The binder covers a patch of adenylate kinase where a helix, carrying both charged and hydrophobic side chains, lies beside a loop with an exposed phenylalanine and leucine. It is a 63-residue minibinder that meets this surface with two helices.

Target sequence: MKNKVVVIVGVPGVGSTTVTNKAIEELKKEGIEYKIVNFGTVMFEIAKEEGLVEHRDQLRKLPPEEQKRIQKLAGKKIAEMAKEFNIVVDTHSTIKTPKGYLPGLPAWVLEELNPDIIVLVEAENDEILMRRLKDETRQRDFESTEDIGEHIFMNRCAAMTYAVLTGATVKIIKNRDFLLDKAVQELIEVLK

Starting binder sequence: MTNEERDALVERIIEAGYTYIRALARRLQEDPTDESKQAFDQEGIFVRLFLQRVALTADALRN

This is the structural model for those sequences.
């Protein structure tokens, strides 16, 4: 019986962490255990152990070749953990930057990680914007619903590309306002 | 109106809007029909767009 590697992604404000934590908690009651791993945290721990960074924000300032090396090592470390545990990898499908979208799971990460399932946690654009406004009322520049929609679209495209390269399935789970339990139940069924 | 007074009113408006959306969600869960789903989707969007405008207007009026 091989352990599962499940990647879970969603734009900021979609509630992916909440859906994931609740699903894992319920699965534990049924005797199914998952370890949640944040990809960026694994990268940070590796870079810190090597003396390359002291703070997480410094990761993006590393030379591109170092970032690629650390990404690959993080993928390897998670793949080693998957020999003992079912793993949920909390990460990004794409990263929006001023210069465009970066793949969150480039080929050299996918080669090491080899996910079985990629879960996109989504909500409606207006739901996401309102959730962000409630949390970030002091910010002056919010993404429009159109920009949020573009990011979600890019995440879907990237996820299908990752699926082509790995054979993973892509599952979309809608976390609609006040329907959290439905989203949690859908994720439980995916993780079983 | 002070910033504090405006903030308090905006919070009450947002809370009332979300009470309405919660009722739509509850109706959909208890009686899942095309009608209840359409209400949740369409009325939910209209309410959230209204709340968004209220929040952004209040932010723009801060001194």
């Amino acid at each position: 019986m091989k352990n599962k590697v499940v990647v879970i992604v969603g734009v900021p404000g979609v509630g992916s962490t909440t859906v994931t934590n609740k699903a894992i908690e319920e699965l534990k009651k049924e005797g199914i255990e998952y370890k949640i791993v944040n990809f960026g945290t694994v990268m940070f721990e590796i870079a810190k152990e090597e003396g390359l960074v002291e703070h997480r924000d410094q990761l993006r300032k590393l030379p591109p070749e170092e970032q690629k090396r650390i990404q690959k090592l993080a993928g390897k470390k998670i793949a080693e953990m998957a020999k003992e545990f079912n793993i949920v990898v909390d990460t990004h499908s794409t990263i929006k930057t001023p210069k465009g979208y970066l793949p969150g799971l480039p080929a050299w990460v996918l080669e090491e990680l080899n996910p079985d399932i990629i879960v996109l946690v989504e909500a409606e654009n207006d739901e996401i914007l309102m959730r962000r406004l409630k949390d970030e009322t002091r910010q002056r520049d919010f993404e429009s619903t159109e920009d949020i929609g573009e990011h979600i679209f890019m995440n879907r495209c990237a996820a299908m590309t990752y699926a082509v390269l790995t054979g993973a399935t892509v599952k979309i789970i809608k976390n609609r306002d006040f329907l959290l339990d439905k989203a949690v139940q859908e994720l439980i069924e995916v993780l079983k | 109106m002070t910033n504090e007074e405006r903030d308090a009113l905006v919070e009450r408006i947002i809370e009332a809007g979300y009470t309405y959306i919660r009722a739509l969600a509850r109706r959909l869960q208890e009686d899942p029909t095309d009608e209840s789903k359409q209400a949740f989707d369409q009325e939910g969007i209209f309410v959230r767009l209204f709340l968004q405008r209220v929040a952004l207007t209040a932010d723009a009026l801060r001194n």

All structures here are computed, and every effect on binding is a judgment drawn from a prediction model's rating of the interface, with nothing measured. Each mutant is compared with the template, meaning the best design so far.

At the start, the binder's first helix lays Y18, I21 and R22 against target F178, and Q29 against target L179. Its second helix reaches both the target loop around R176 and the target helix from D126 to L133.

## Lysine at 48

Can lysine stand in for arginine in the binder's second helix? R48K scores far below the template and is dropped.

Binder R48 lies against target D126, E127 and M130 and forms salt bridges with D126 and D177, linking the target's helix and loop. With lysine, the model cannot place the binder with confidence. The charge is unchanged, which suggests that arginine's reach and its broad, hydrogen-bonding guanidinium group matter here.

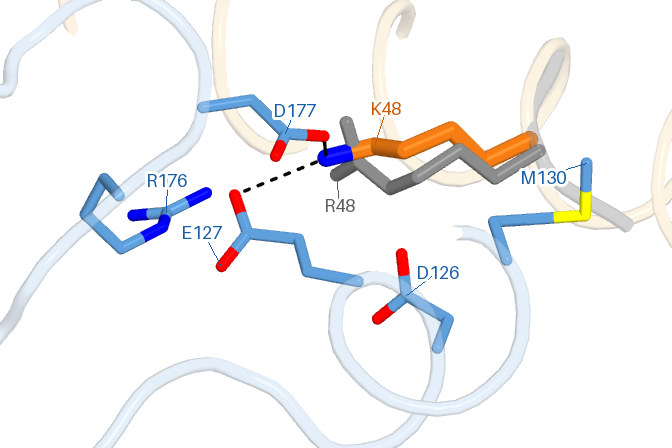
R48K beside target D126, E127, M130, R176 and D177, with the old side chain in gray, the new one in orange and target residues in blue. Only one of the repeated predictions is pictured each time, with dashes for its possible hydrogen bonds; the text goes by what most predictions agree on, which may be fewer bonds.

## Positions 24 and 63

What happens when L24Y in the first helix is paired with N63Q at the binder's tail? Predicted affinity falls sharply, and neither mutation is kept.

Neither original residue has a steady contact with the target, and the mutant has no reliable docked position, so contacts do not explain the loss. A bulky tyrosine might disturb the binder's own packing, but the two effects cannot be separated.

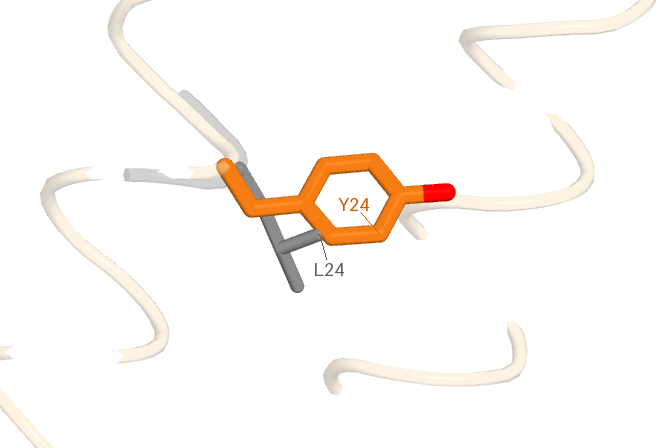
L24Y, with the mutant laid onto the template's pose and no target residue near enough to draw.

## Tyrosine at 40

How does the second helix take an added hydroxyl, through F40Y? The mutation is predicted to boost binding, and this mutant becomes the template.

Like the phenylalanine before it, binder Y40 rests against target R176 and L179, but it also hydrogen bonds to the backbone of target D177. The likely benefit is a polar anchor gained without giving up ring packing. Elsewhere, binder I14 now meets target K134, and binder A25 meets target F178.

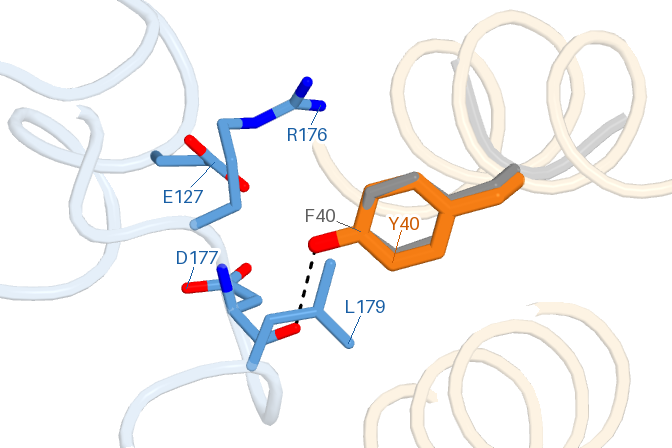
F40Y with target E127, R176, D177 and L179.

## Tyrosine at 56

Does a larger side chain late in the second helix, L56Y, make a difference? It scores about level with the template, so leucine stays.

Binder L56 only grazes target L133, whereas tyrosine packs against it. A fuller contact in the model does not necessarily bring better predicted binding.

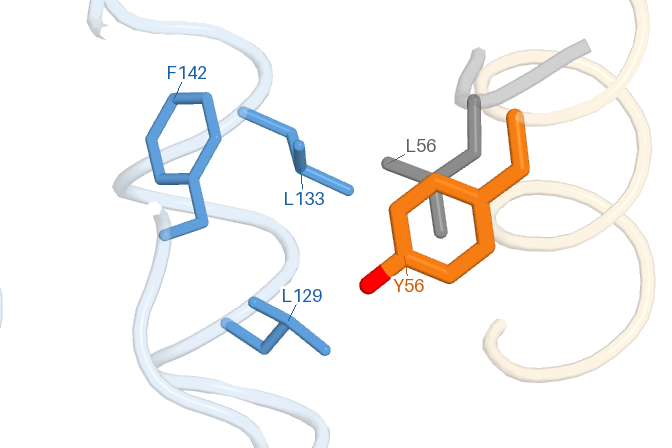
L56Y with target L129, L133 and F142.

## Tyrosine at 48

What does the model make of an aromatic ring at binder position 48? R48Y is strongly disfavored by the calculation and is set aside.

In the current template, R48 forms salt bridges with target D126, E127 and D177. Tyrosine has bulk but no positive charge to offer this acidic cluster, a plausible reason why no trustworthy complex emerges.

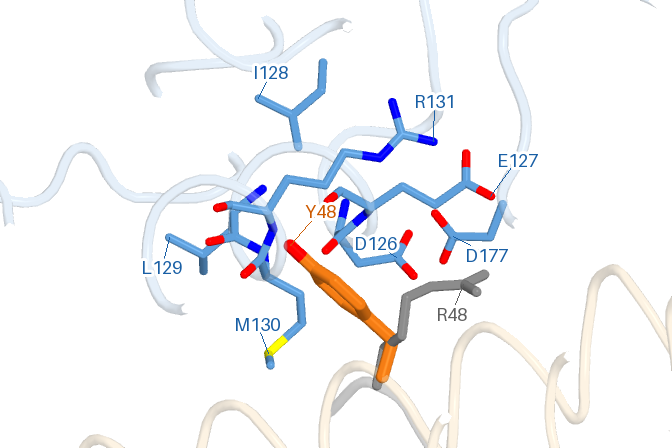
R48Y laid onto the template's pose, with target residues including D126, E127, M130 and D177.

## Valine at 44

And if a glycine in the second helix gains a side chain, as in G44V? The change is predicted to be very harmful, so glycine remains.

Binder G44 just brushes target D126, and the valine mutant cannot be docked convincingly. Glycine probably lets the helix approach the target closely, leaving too little room for a branched side chain.

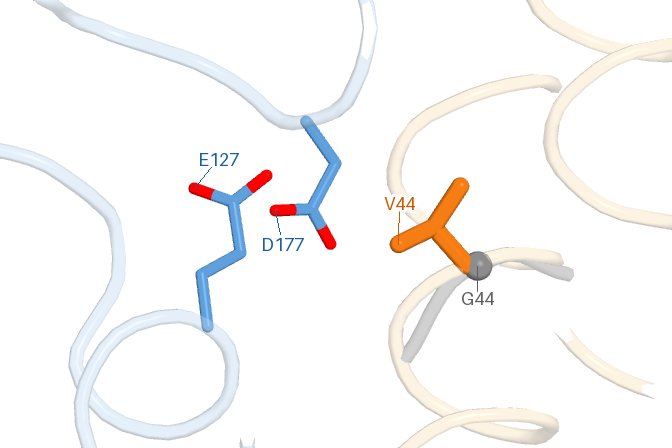
G44V laid onto the template's pose, near target E127 and D177.

## Glutamate at 59

Does lengthening an acid near the end of the second helix matter? D59E leaves predicted affinity essentially unchanged and is not adopted.

Neither aspartate nor glutamate holds a steady contact with the target in this template, which fits the flat result.

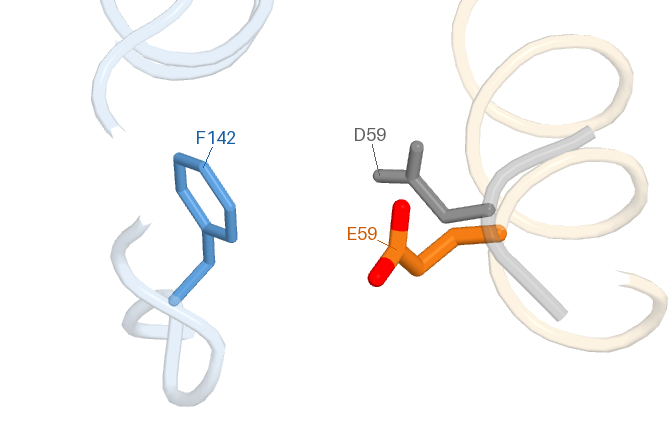
D59E with target F142.

## Tyrosine at 51

How does L51Y fare, one helical turn beyond binder R48? It scores below the template, which keeps its leucine.

Binder L51 sits against target M130, while tyrosine makes only glancing contact there. The mutant gains a salt bridge from binder E15 to target K134 and packing between binder A55 and target L133, yet still comes out behind. An aliphatic side chain seems to fit this methionine better than a rigid ring with a polar tip.

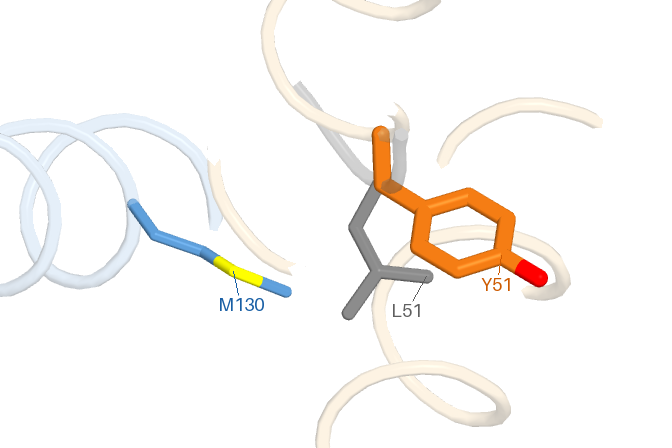
L51Y with target M130.

## Valine at 56

What about a smaller side chain at binder position 56? L56V is predicted to be harmless but no help, and the template stands.

Valine loses the faint contact that leucine makes with target L133. Since tyrosine is also neutral, this position appears to contribute little to the interface.

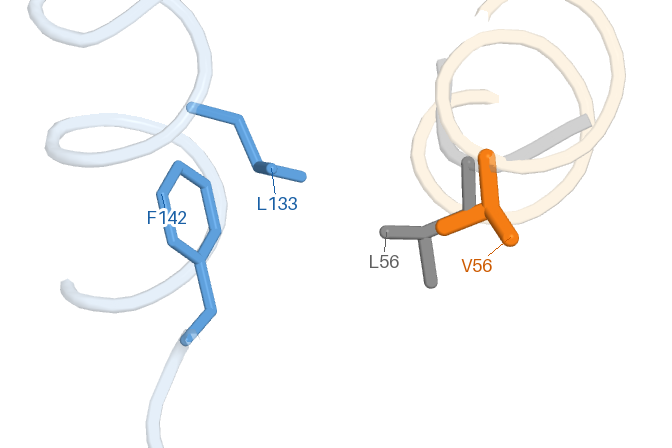
L56V with target L133 and F142.

## Arginine at 45

What comes of trading a hydrophobic side chain for a charged one in the second helix? With I45R, predicted affinity rises, and the mutation joins F40Y in the template.

Binder I45 hardly reaches target D126, whereas arginine forms a salt bridge with target E124. A long, positive side chain is probably a better match for this acidic stretch of the target.

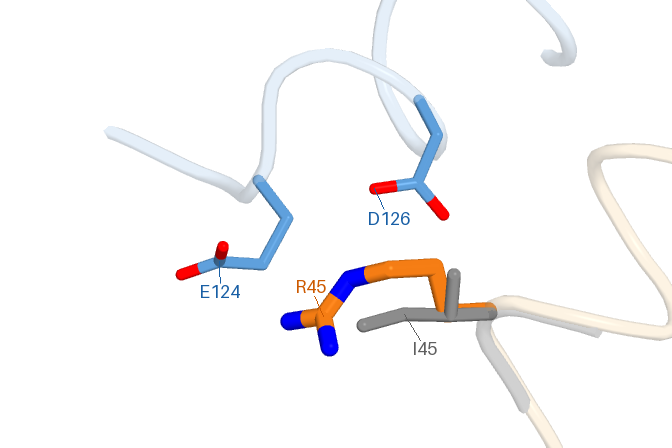
I45R with target E124 and D126.

## Positions 41 and 62

How do D41N in the second helix and R62K in the binder's tail do together? The calculation shows no real preference, and neither is carried forward.

At binder position 41, a salt bridge to target R176 becomes a hydrogen bond to the same residue. Binder R62 lies against target R138 despite their like charges, and lysine gives up that contact. Binder Y18 also picks up packing with target M130. The mutations may each be mild, or a loss may cancel a gain.

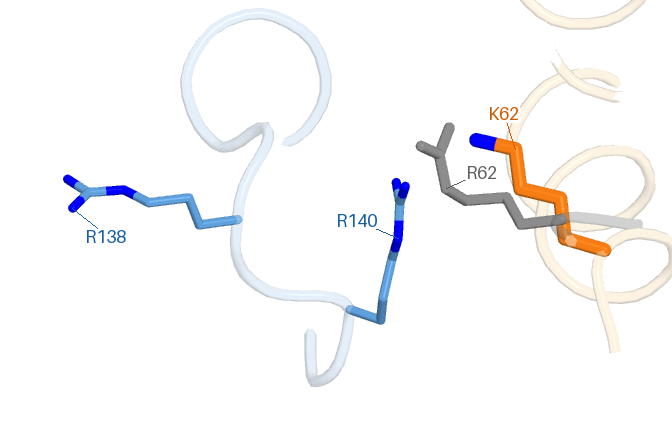
R62K with target R138 and R140.

## Glutamate at 59, with R45 present

Does D59E behave differently now that the template carries I45R? It again scores about the same, and aspartate is retained.

Binder D59 now skims target Q139, and glutamate skims target R138, Q139 and R140. Such light contacts are apparently too marginal to matter.

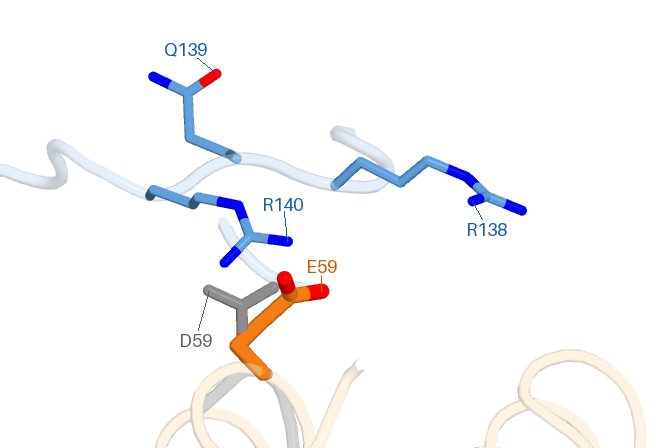
D59E with target R138, Q139 and R140.

## Valines at 21 and 29

What is the effect of shortening two side chains in the first helix, with I21V and Q29V? Predicted binding holds roughly steady, so the template is left as it is.

Binder V21 still packs against target F178, as isoleucine does. Binder V29 keeps only a trace of the glutamine's contact with target L179, which suggests that this contact is not essential.

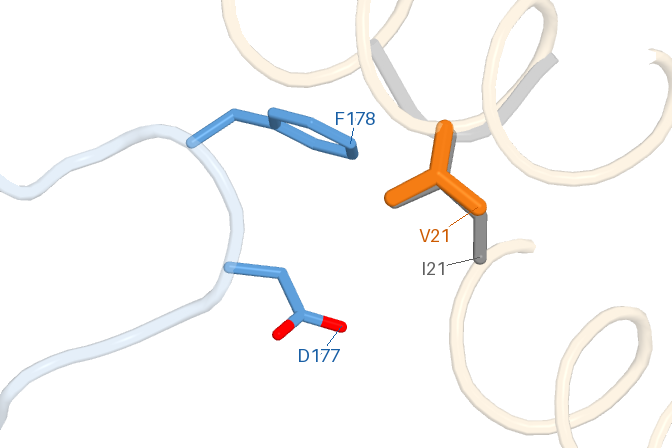
I21V with target D177 and F178.

## Alanine at 48

What if binder R48 is cut back to a methyl group? R48A is predicted to diminish binding severely, and arginine stays.

Alanine can neither pair with target D126, E127 and D177 nor supply a long chain to lie along target M130, and the model finds no convincing placement. With lysine and tyrosine also scoring far lower, the site appears to need arginine's charge and shape together.

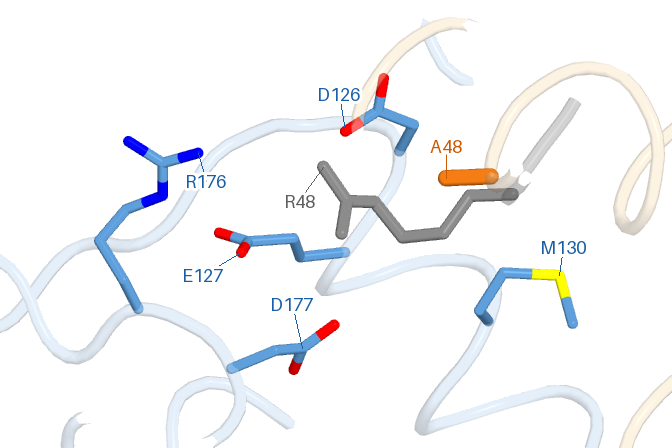
R48A with target D126, E127, M130, R176 and D177.

## Isoleucines at 52 and 55

How does the second helix respond to Q52I and A55I, on neighboring turns? The pair is favored by the calculation, and both enter the template.

Binder Q52 contacts target L129 and L133, and isoleucine keeps these while adding target D126 and M130. Binder A55 scarcely meets target L133, whereas I55 packs against both M130 and L133. Elsewhere, binder Y18 gains contact with target M130, and binder A25 loses its contact with target F178. Fuller coverage of the target helix's hydrophobic face is the likely explanation, though neither mutation can be credited alone.

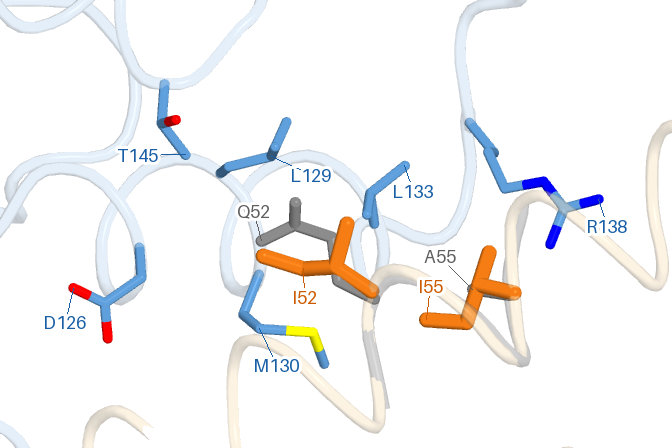
Q52I and A55I with target D126, L129, M130, L133, R138 and T145.

## What this target wants from a binder

The best design overall carries F40Y, I45R, Q52I and A55I. It scores far above the starting design, and its interface is predicted with confidence.

Final binder sequence: MTNEERDALVERIIEAGYTYIRALARRLQEDPTDESKQAYDQEGRFVRLFLIRVILTADALRN

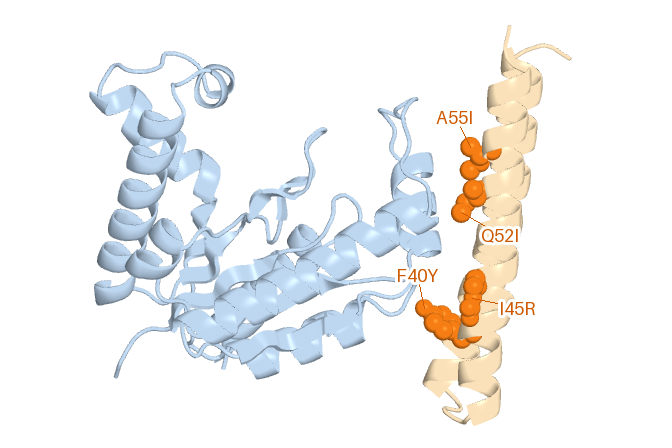
The whole final complex, with the target in pale blue, the binder in pale orange and side chains that differ from the start as orange spheres.

Above all, the predictions favor arginine at binder position 48, facing the acidic cluster of target D126, E127 and D177. They also prefer arginine to isoleucine at binder position 45, although its salt bridge to target E124 is not among the final model's steady contacts.

Over target L129, M130 and L133, the predictions favor aliphatic side chains: binder L51 and the I52 and I55 pair. At the target loop they favor binder Y40, which combines ring packing with a hydrogen bond to the backbone of target D177. Binder Y18, I21 and R22 cover target F178, and binder D41 pairs with target R176, though valine at 21 and asparagine at 41 are each tolerated within a double mutant. The changes tried at binder positions 56 and 59 make little predicted difference.

The calculations argue against replacing binder R48, even with lysine, against valine in place of G44, against tyrosine at 51, and against combining L24Y with N63Q.